A lone cysteine, set in a strand with several tyrosines nearby, marks the site studied here on a bacterial pathogenicity island protein.

Target sequence: MQSIAEKETYHLPTEHLQVFNVIKNTSNKYITKTKILNQLGYEYNSSNERWLRRVINSLVYHYGYPIGCSYKPSERGYYILRQNKKSNKR

Starting design, a helical minibinder of 66 residues: NMTKEVFEELLKNVPLSPEVREELVMMAYYVKEYGVSLEEFIKGFEGIFSKKELEELYKKVMAVPN

Computed backbone of the complex, before any changes:
Amino acid sequence: MQSIAEKETYHLPTEHLQVFNVIKNTSNKYITKTKILNQLGYEYNSSNERWLRRVINSLVYHYGYPIGCSYKPSERGYYILRQNKKSNKR
Amino acid sequence: NMTKEVFEELLKNVPLSPEVREELVMMAYYVKEYGVSLEEFIKGFEGIFSKKELEELYKKVMAVPN
Repeated sequence: MQSIAEKETYHLPTEHLQVFNVIKNTSNKYITKTKILNQLGYEYNSSNERWLRRVINSLVYHYGYPIGCSYKPSERGYYILRQNKKSNKR
Repeated sequence: NMTKEVFEELLKNVPLSPEVREELVMMAYYVKEYGVSLEEFIKGFEGIFSKKELEELYKKVMAVPN
């Protein structure tokens, strides 16, 4: 049986998948809104920032991808939340 | 029951910018929906709130009926 995460990623709209992959693939665990937009080829402005927030909200509330946010100064940005550490049994 | 609106009401009196409020509401939703730990919750907002404030907020979120 496929995991829920694999199934949901497989069915994401193109824009949602692009945003999710930018966050998932970041080399520093955390990625800011500005860096997400720049990697997608968009400038940072109020219109694009609002679009990005709508996509992230849709990923979270509609598609169930837990994307966290950190405001710690050295670790500011979005990241993929890990929920189930107890499942790594041998 | 675990709608975005429930968590917005819970947090309406916390003095936050709109952007931070939206992120906190999402994290509160995650606590109930996906079982986000206290440690993970504190990590996200430690730069804005004290650890004790976050522990109290986490307790309020956990008290929301399912």

All structures and effects on binding described here come from computation, and none has been measured. Each variant is compared with the reference, the best design up to that point. The first reference is the starting design, which cannot be placed reliably on the target. Substituted residues always belong to the binder.

## Variant 1: position 27

Arginine in place of Met27 is predicted to be neutral. This puts a positive charge on helix 2, but the binder's placement stays uncertain, so there are no contacts to compare. Methionine is retained.

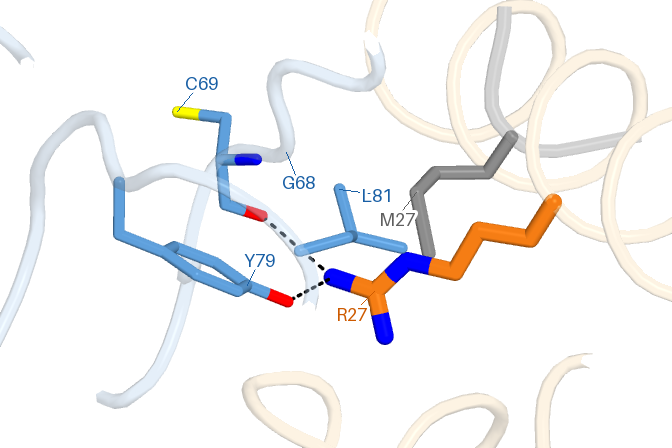
Arginine (orange) in place of Met27 (gray), with target residues Gly68, Cys69, Tyr79 and Leu81 in blue. In every panel, a dashed line is a polar contact in that particular model; the text follows the consensus of the predictions, so the two can differ.

## Variant 2: position 48

Methionine in place of Ile48 brings no predicted change. Exchanging a branched hydrophobic side chain for a flexible one on helix 3 leaves the binding mode unresolved, and the reference stands.

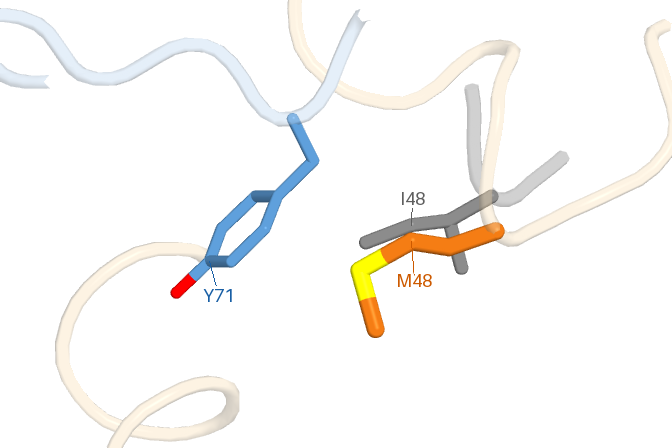
Methionine in place of Ile48, with target Tyr71.

## Variant 3: position 26

Isoleucine in place of Met26 is expected to hurt. Neither design has a reliable orientation, so contacts cannot explain the loss. Isoleucine branches close to the backbone and may fit this helix 2 position less well than the flexible methionine, which is kept.

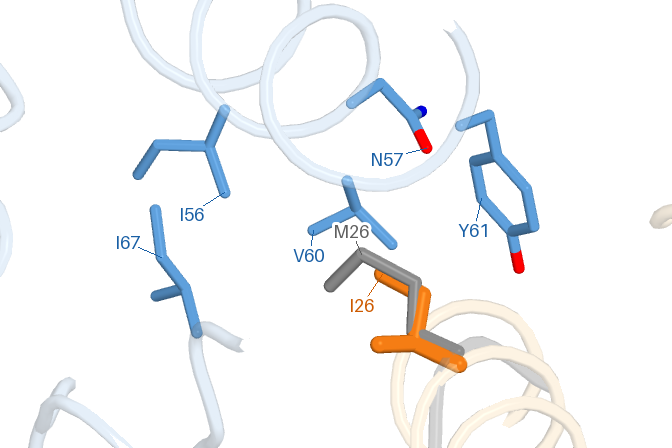
Isoleucine in place of Met26, with target Ile56, Val60 and Tyr61.

## Variant 4: position 45

Tryptophan in place of Phe45 gives a predicted gain. The binder now adopts a defined orientation, in which this helix 3 residue lies against target Tyr71 and hydrogen-bonds to the backbone of target Cys69. Tryptophan has a ring NH that phenylalanine lacks, and pairing that donor with a broad aromatic face plausibly anchors the binder. This variant becomes the reference.

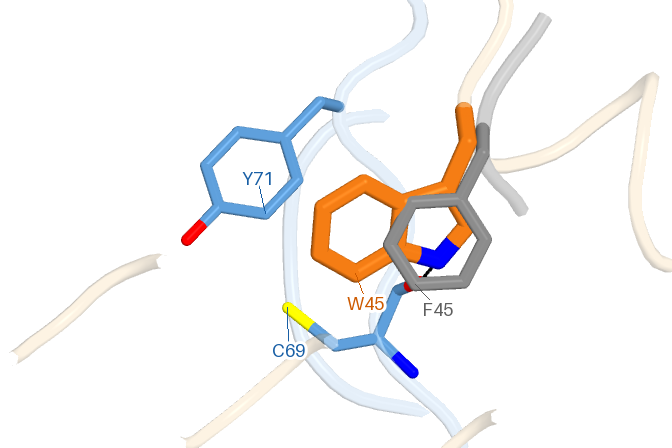
Tryptophan in place of Phe45, with target Cys69 and Tyr71.

## Variant 5: position 48

Lysine in place of Ile48 is predicted to be tolerated. Both residues rest against target Tyr71, suggesting that the hydrocarbon stem of lysine can stand in for a hydrophobic side chain. With no advantage, the substitution is set aside.

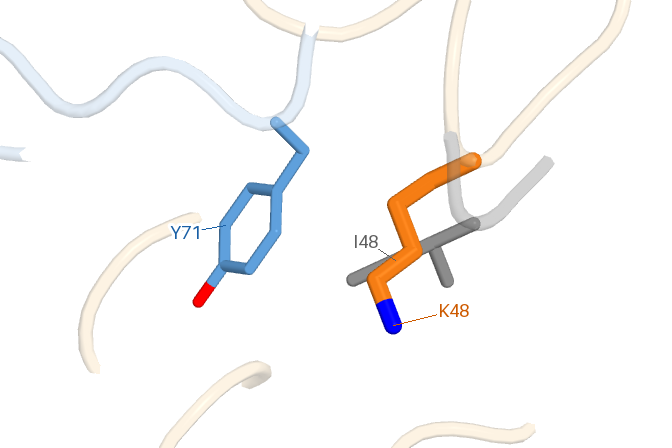
Lysine in place of Ile48, with target Tyr71.

## Variant 6: position 29

Leucine in place of Tyr29 produces a large predicted loss. In the reference, this helix 2 tyrosine covers Val60 and Tyr61 on a target helix; with leucine, the binder no longer docks in a dependable way. The smaller aliphatic group probably cannot reproduce the packing of a flat ring. Tyr29 stays.

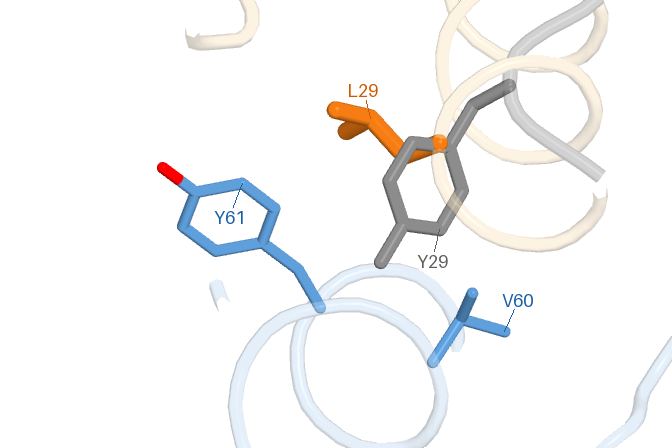
Leucine in place of Tyr29, with target Val60 and Tyr61.

## Variant 7: position 23

Aspartate in place of Glu23 is predicted to stabilize the complex. From helix 2, either acid contacts target Cys69, Tyr71 and Tyr78 and hydrogen-bonds to those tyrosines. Elsewhere, binder Glu40 loses contact with target Leu81. The contacts alone do not explain the gain, although the shorter side chain may hold the same bonds with less loss of flexibility. Asp23 is carried forward.

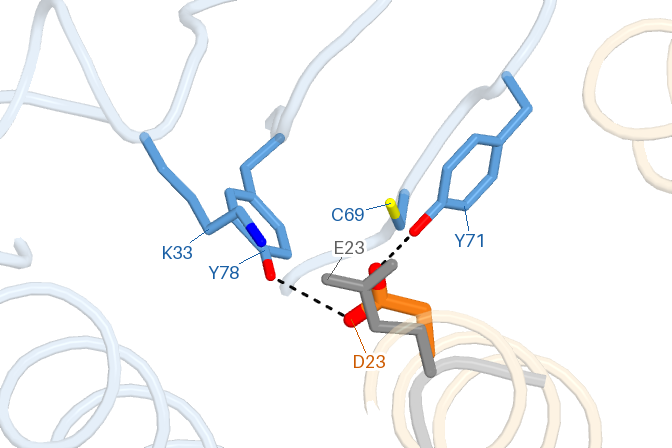
Aspartate in place of Glu23, with target Lys33, Cys69, Tyr71 and Tyr78.

## Variant 8: position 29

Phenylalanine in place of Tyr29 leaves predicted binding about the same. The ring still meets target Val60 and Tyr61. Taken with the leucine result, this suggests that the aromatic surface matters and the hydroxyl is dispensable. The reference keeps tyrosine.

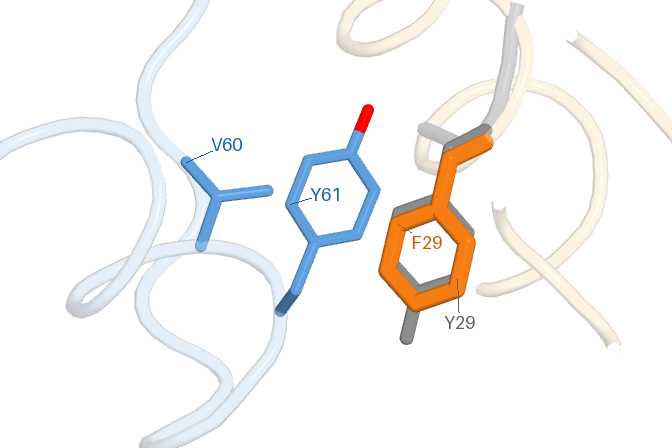
Phenylalanine in place of Tyr29, with target Val60 and Tyr61.

## Variant 9: position 48

Valine in place of Ile48 is expected neither to help nor to hurt. The smaller side chain still reaches target Tyr71. Binder Glu19 gains a salt bridge to target Arg53, while binder Asp23 loses its packing against target Tyr78. Isoleucine remains.

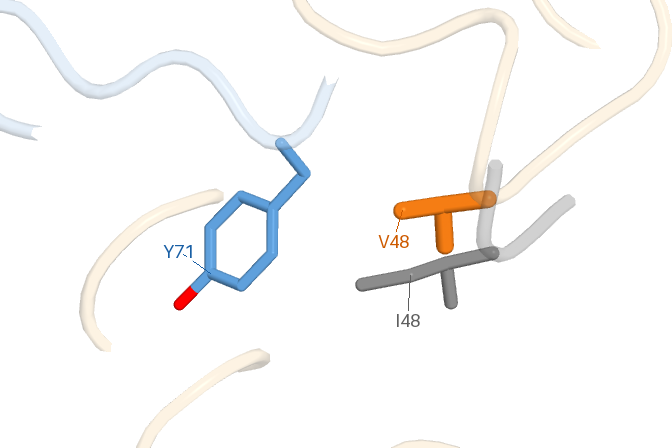
Valine in place of Ile48, with target Tyr71.

## Variant 10: position 26

Phenylalanine in place of Met26 is predicted to be severely damaging. Methionine nestles among target Ile56, Val60 and Tyr61. The ring keeps Val60, Tyr61 and the backbone hydrogen bond to Tyr61, but gives up Ile56 for target Gly68, Cys69 and Tyr78.

Nearby, binder Asp23 loses its packing with target Tyr78, and binder Tyr30 loses both its contact with target Val60 and its hydrogen bond to the backbone of target Tyr65. A bulky, rigid ring appears to disturb the surrounding fit, and Met26 is retained.

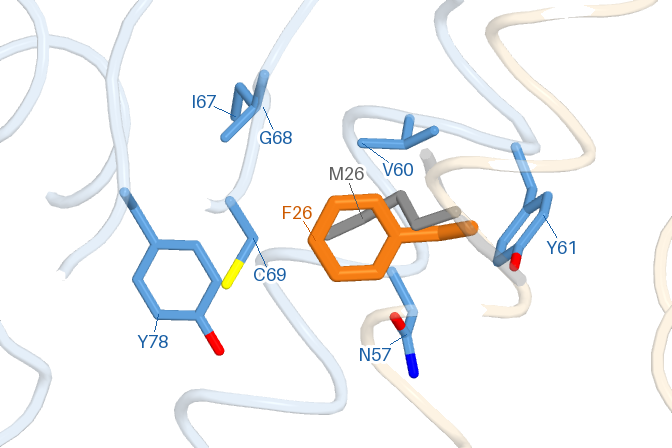
Phenylalanine in place of Met26, with target Val60, Tyr61, Gly68, Cys69 and Tyr78.

## Variant 11: position 22

Histidine in place of Glu22 is predicted to be tolerated. On helix 2, a salt bridge to target Arg53 gives way to packing against the same arginine, so the charge pair seems inessential. Binder Met26 trades target Tyr61 for Ile67, and binder Trp45 adds packing with target Cys69. The reference is unchanged.

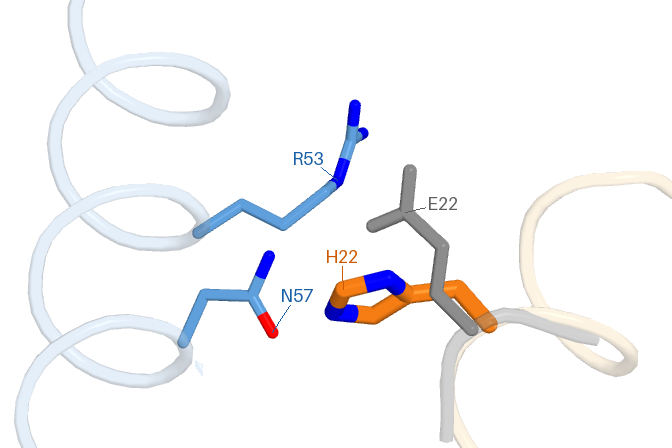
Histidine in place of Glu22, with target Arg53 and Asn57.

## Variant 12: position 4

Methionine in place of Lys4 results in a predicted loss. Both side chains reach from helix 1 to target Tyr61, so the contacts offer no explanation. A positive charge may suit this location better than a nonpolar tip. Lysine is kept.

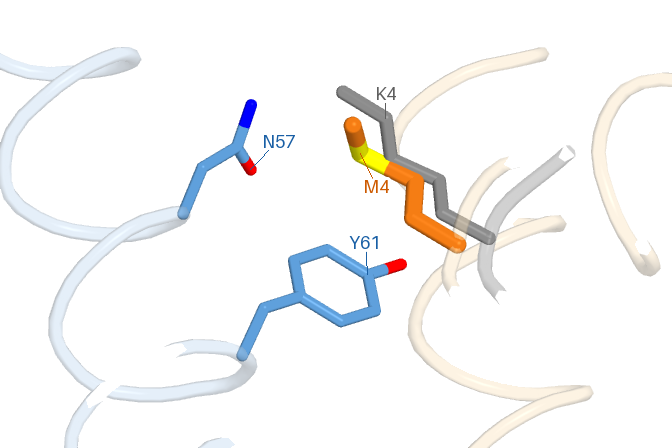
Methionine in place of Lys4, with target Asn57 and Tyr61.

## Variant 13: position 34

Lysine in place of Tyr34 has little predicted effect. The tyrosine, on helix 2, hydrogen-bonds to the backbone of target Gly64, whereas lysine only grazes target Gln83. Binder Glu22 also picks up contact with target Asn57. The lost bond apparently contributes little or is offset, and the reference stands.

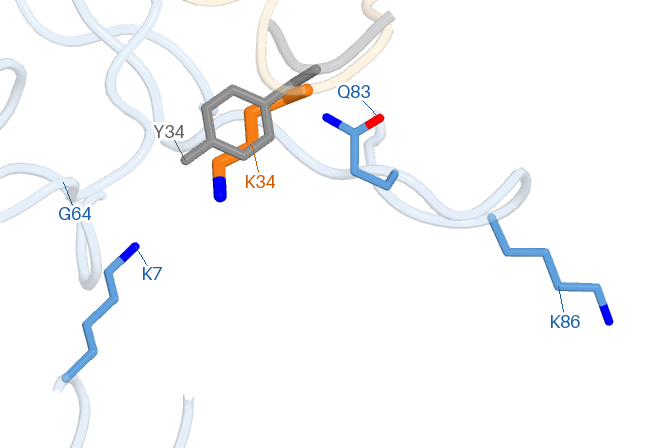
Lysine in place of Tyr34, with target Gly64 and Gln83.

## Variant 14: position 22

Aspartate in place of Glu22 yields neither a predicted gain nor a loss. The shorter acid preserves the salt bridge to target Arg53 and also lies against that residue, while binder Glu19 adds packing with target Lys33. Either length seems adequate, and glutamate stays.

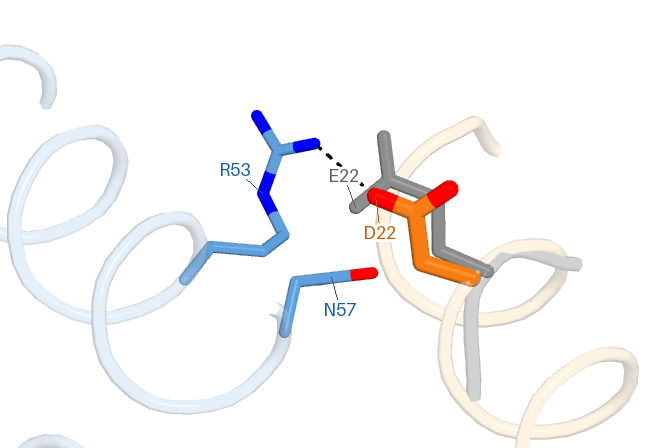
Aspartate in place of Glu22, with target Arg53 and Asn57.

## Variant 15: position 23

Asparagine in place of Asp23 is predicted to destabilize the complex. The amide still touches target Cys69 and hydrogen-bonds to target Tyr71, but loses the bond to Tyr78 and the packing against both rings. The backbone hydrogen bond between binder Gly44 and target Lys72 also disappears, though binder Glu19 gains packing with target Lys33. Because the side chains are similar in size, the carboxylate is probably the better acceptor for these tyrosines. Aspartate is retained.

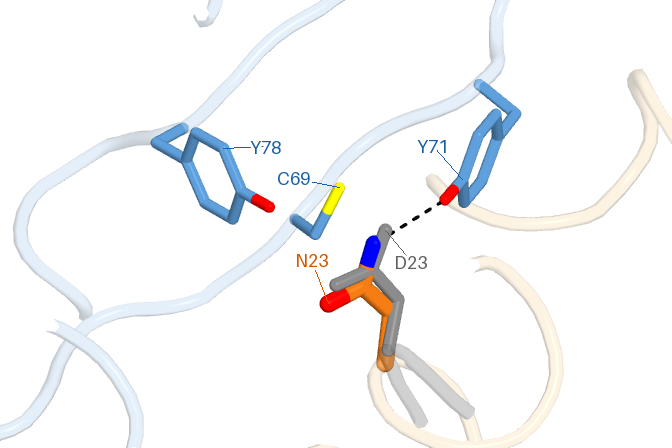
Asparagine in place of Asp23, with target Cys69, Tyr71 and Tyr78.

## Variant 16: position 34

Phenylalanine in place of Tyr34 is predicted to be neutral. Without the hydroxyl, the ring merely brushes target Gly64, again suggesting that the hydrogen bond there is expendable. Binder Glu19 loses both a salt bridge to target Lys33 and an unfavorable approach to target Glu49, changes that may cancel. The reference keeps Tyr34.

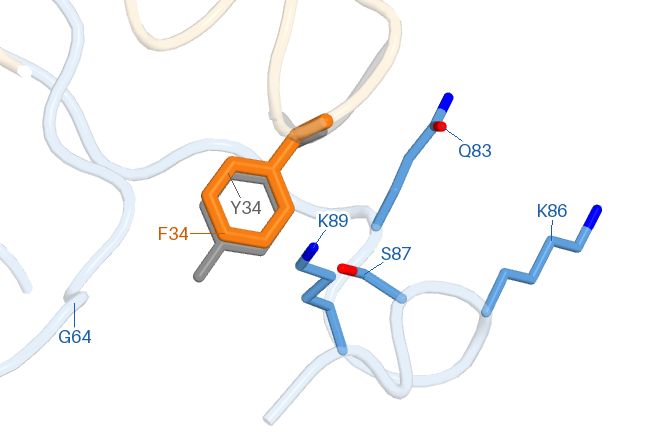
Phenylalanine in place of Tyr34, with target Gly64, Gln83 and Lys86.

## Variant 17: position 2

Glutamine in place of Met2 makes no appreciable difference to predicted binding. Neither residue engages the target consistently from this loop at the start of the binder. The substitution is not carried forward.

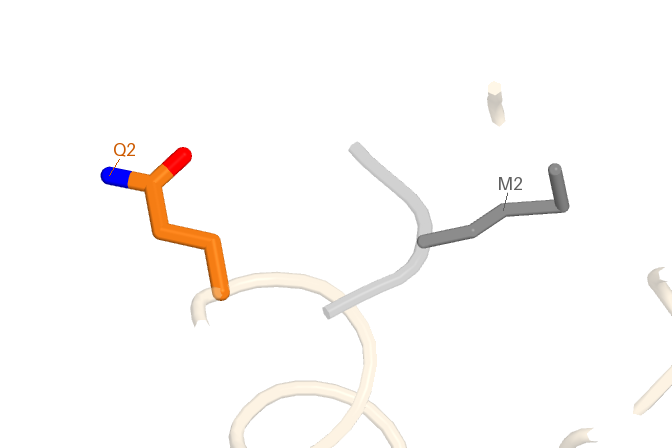
Glutamine in place of Met2, with the old binder overlaid on the new pose and no target residue near enough to draw.

## Variant 18: position 30

Valine in place of Tyr30 brings a large predicted gain. On the target, this helix 2 tyrosine contacts Val60, Tyr65, Pro66 and Leu81, and hydrogen-bonds to the backbones of Val60 and Tyr65. Valine gives up those bonds and sits against target Ile67 and Leu81.

Meanwhile, binder Met27 gains contact with target Cys69, and binder Tyr34 with target Tyr65 and Leu81. The compact side chain probably lets the helix settle more closely, so that better packing by its neighbors outweighs the lost bonds. This variant becomes the reference.

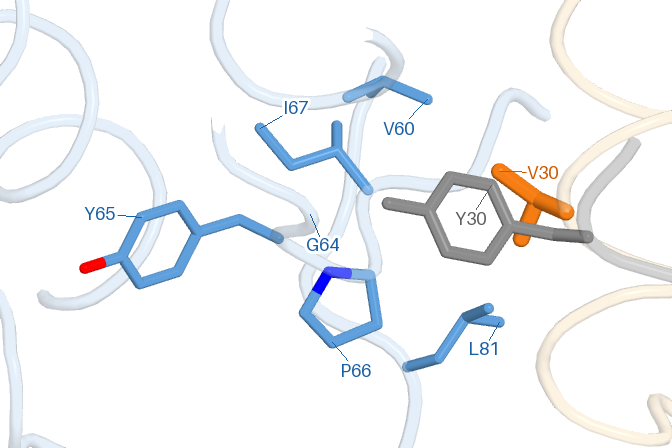
Valine in place of Tyr30, with target Val60, Tyr65, Pro66, Ile67 and Leu81.

## Variant 19: position 4

Arginine in place of Lys4 is predicted to be tolerated, without benefit. Contact with target Tyr61 persists. Alongside the methionine result, this is consistent with a preference for positive charge here. Lysine remains in the reference.

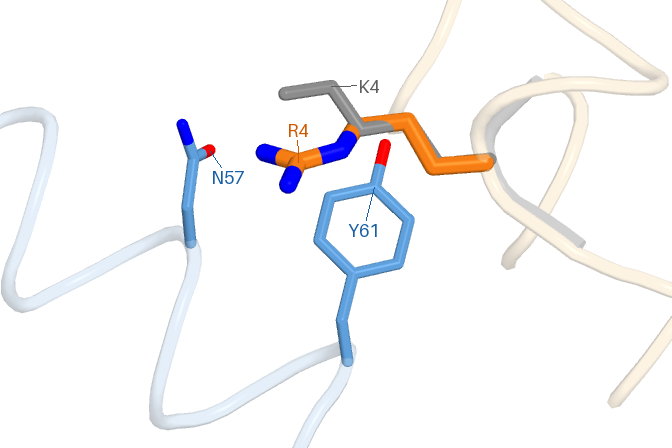
Arginine in place of Lys4, with target Asn57 and Tyr61.

## The best design

Variant 18 is the best of the series, with a confidently modelled interface and a large predicted gain over the start. It combines aspartate in place of Glu23, valine in place of Tyr30 and tryptophan in place of Phe45.

Final sequence: NMTKEVFEELLKNVPLSPEVREDLVMMAYVVKEYGVSLEEFIKGWEGIFSKKELEELYKKVMAVPN

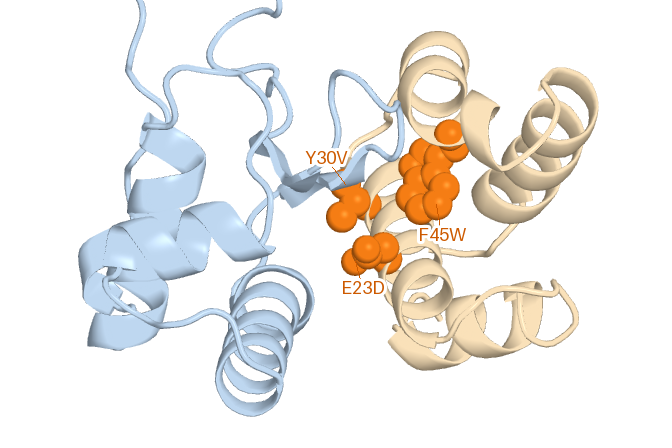
The final complex, with the target pale blue, the binder pale orange and the side chains that differ from the start as orange spheres.

## What the predictions favor

The modelled interface rests mainly on binder helices 2 and 3. Around target Cys69, the predictions favor tryptophan at binder position 45, which bonds to the strand backbone and lies against target Tyr71. They also favor a short acid at position 23, facing target Tyr71 and Tyr78. Against target Val60 and Tyr61, they prefer a flexible methionine at position 26 and an aromatic ring at 29, with lysine or arginine at 4 beside Tyr61. Position 30 does better with a compact hydrophobic valine against target Ile67 and Leu81 than with tyrosine, despite the latter's hydrogen bonds.

Binder positions 2, 22, 34 and 48 accept the substitutions tried, although position 34 is tested only before Val30 extends its packing. Position 27 is tested only without a defined binding mode, so its preference remains open. The predictions argue against isoleucine or a bulky ring at 26, leucine at 29, a neutral amide at 23 and methionine in place of the positive charge at 4.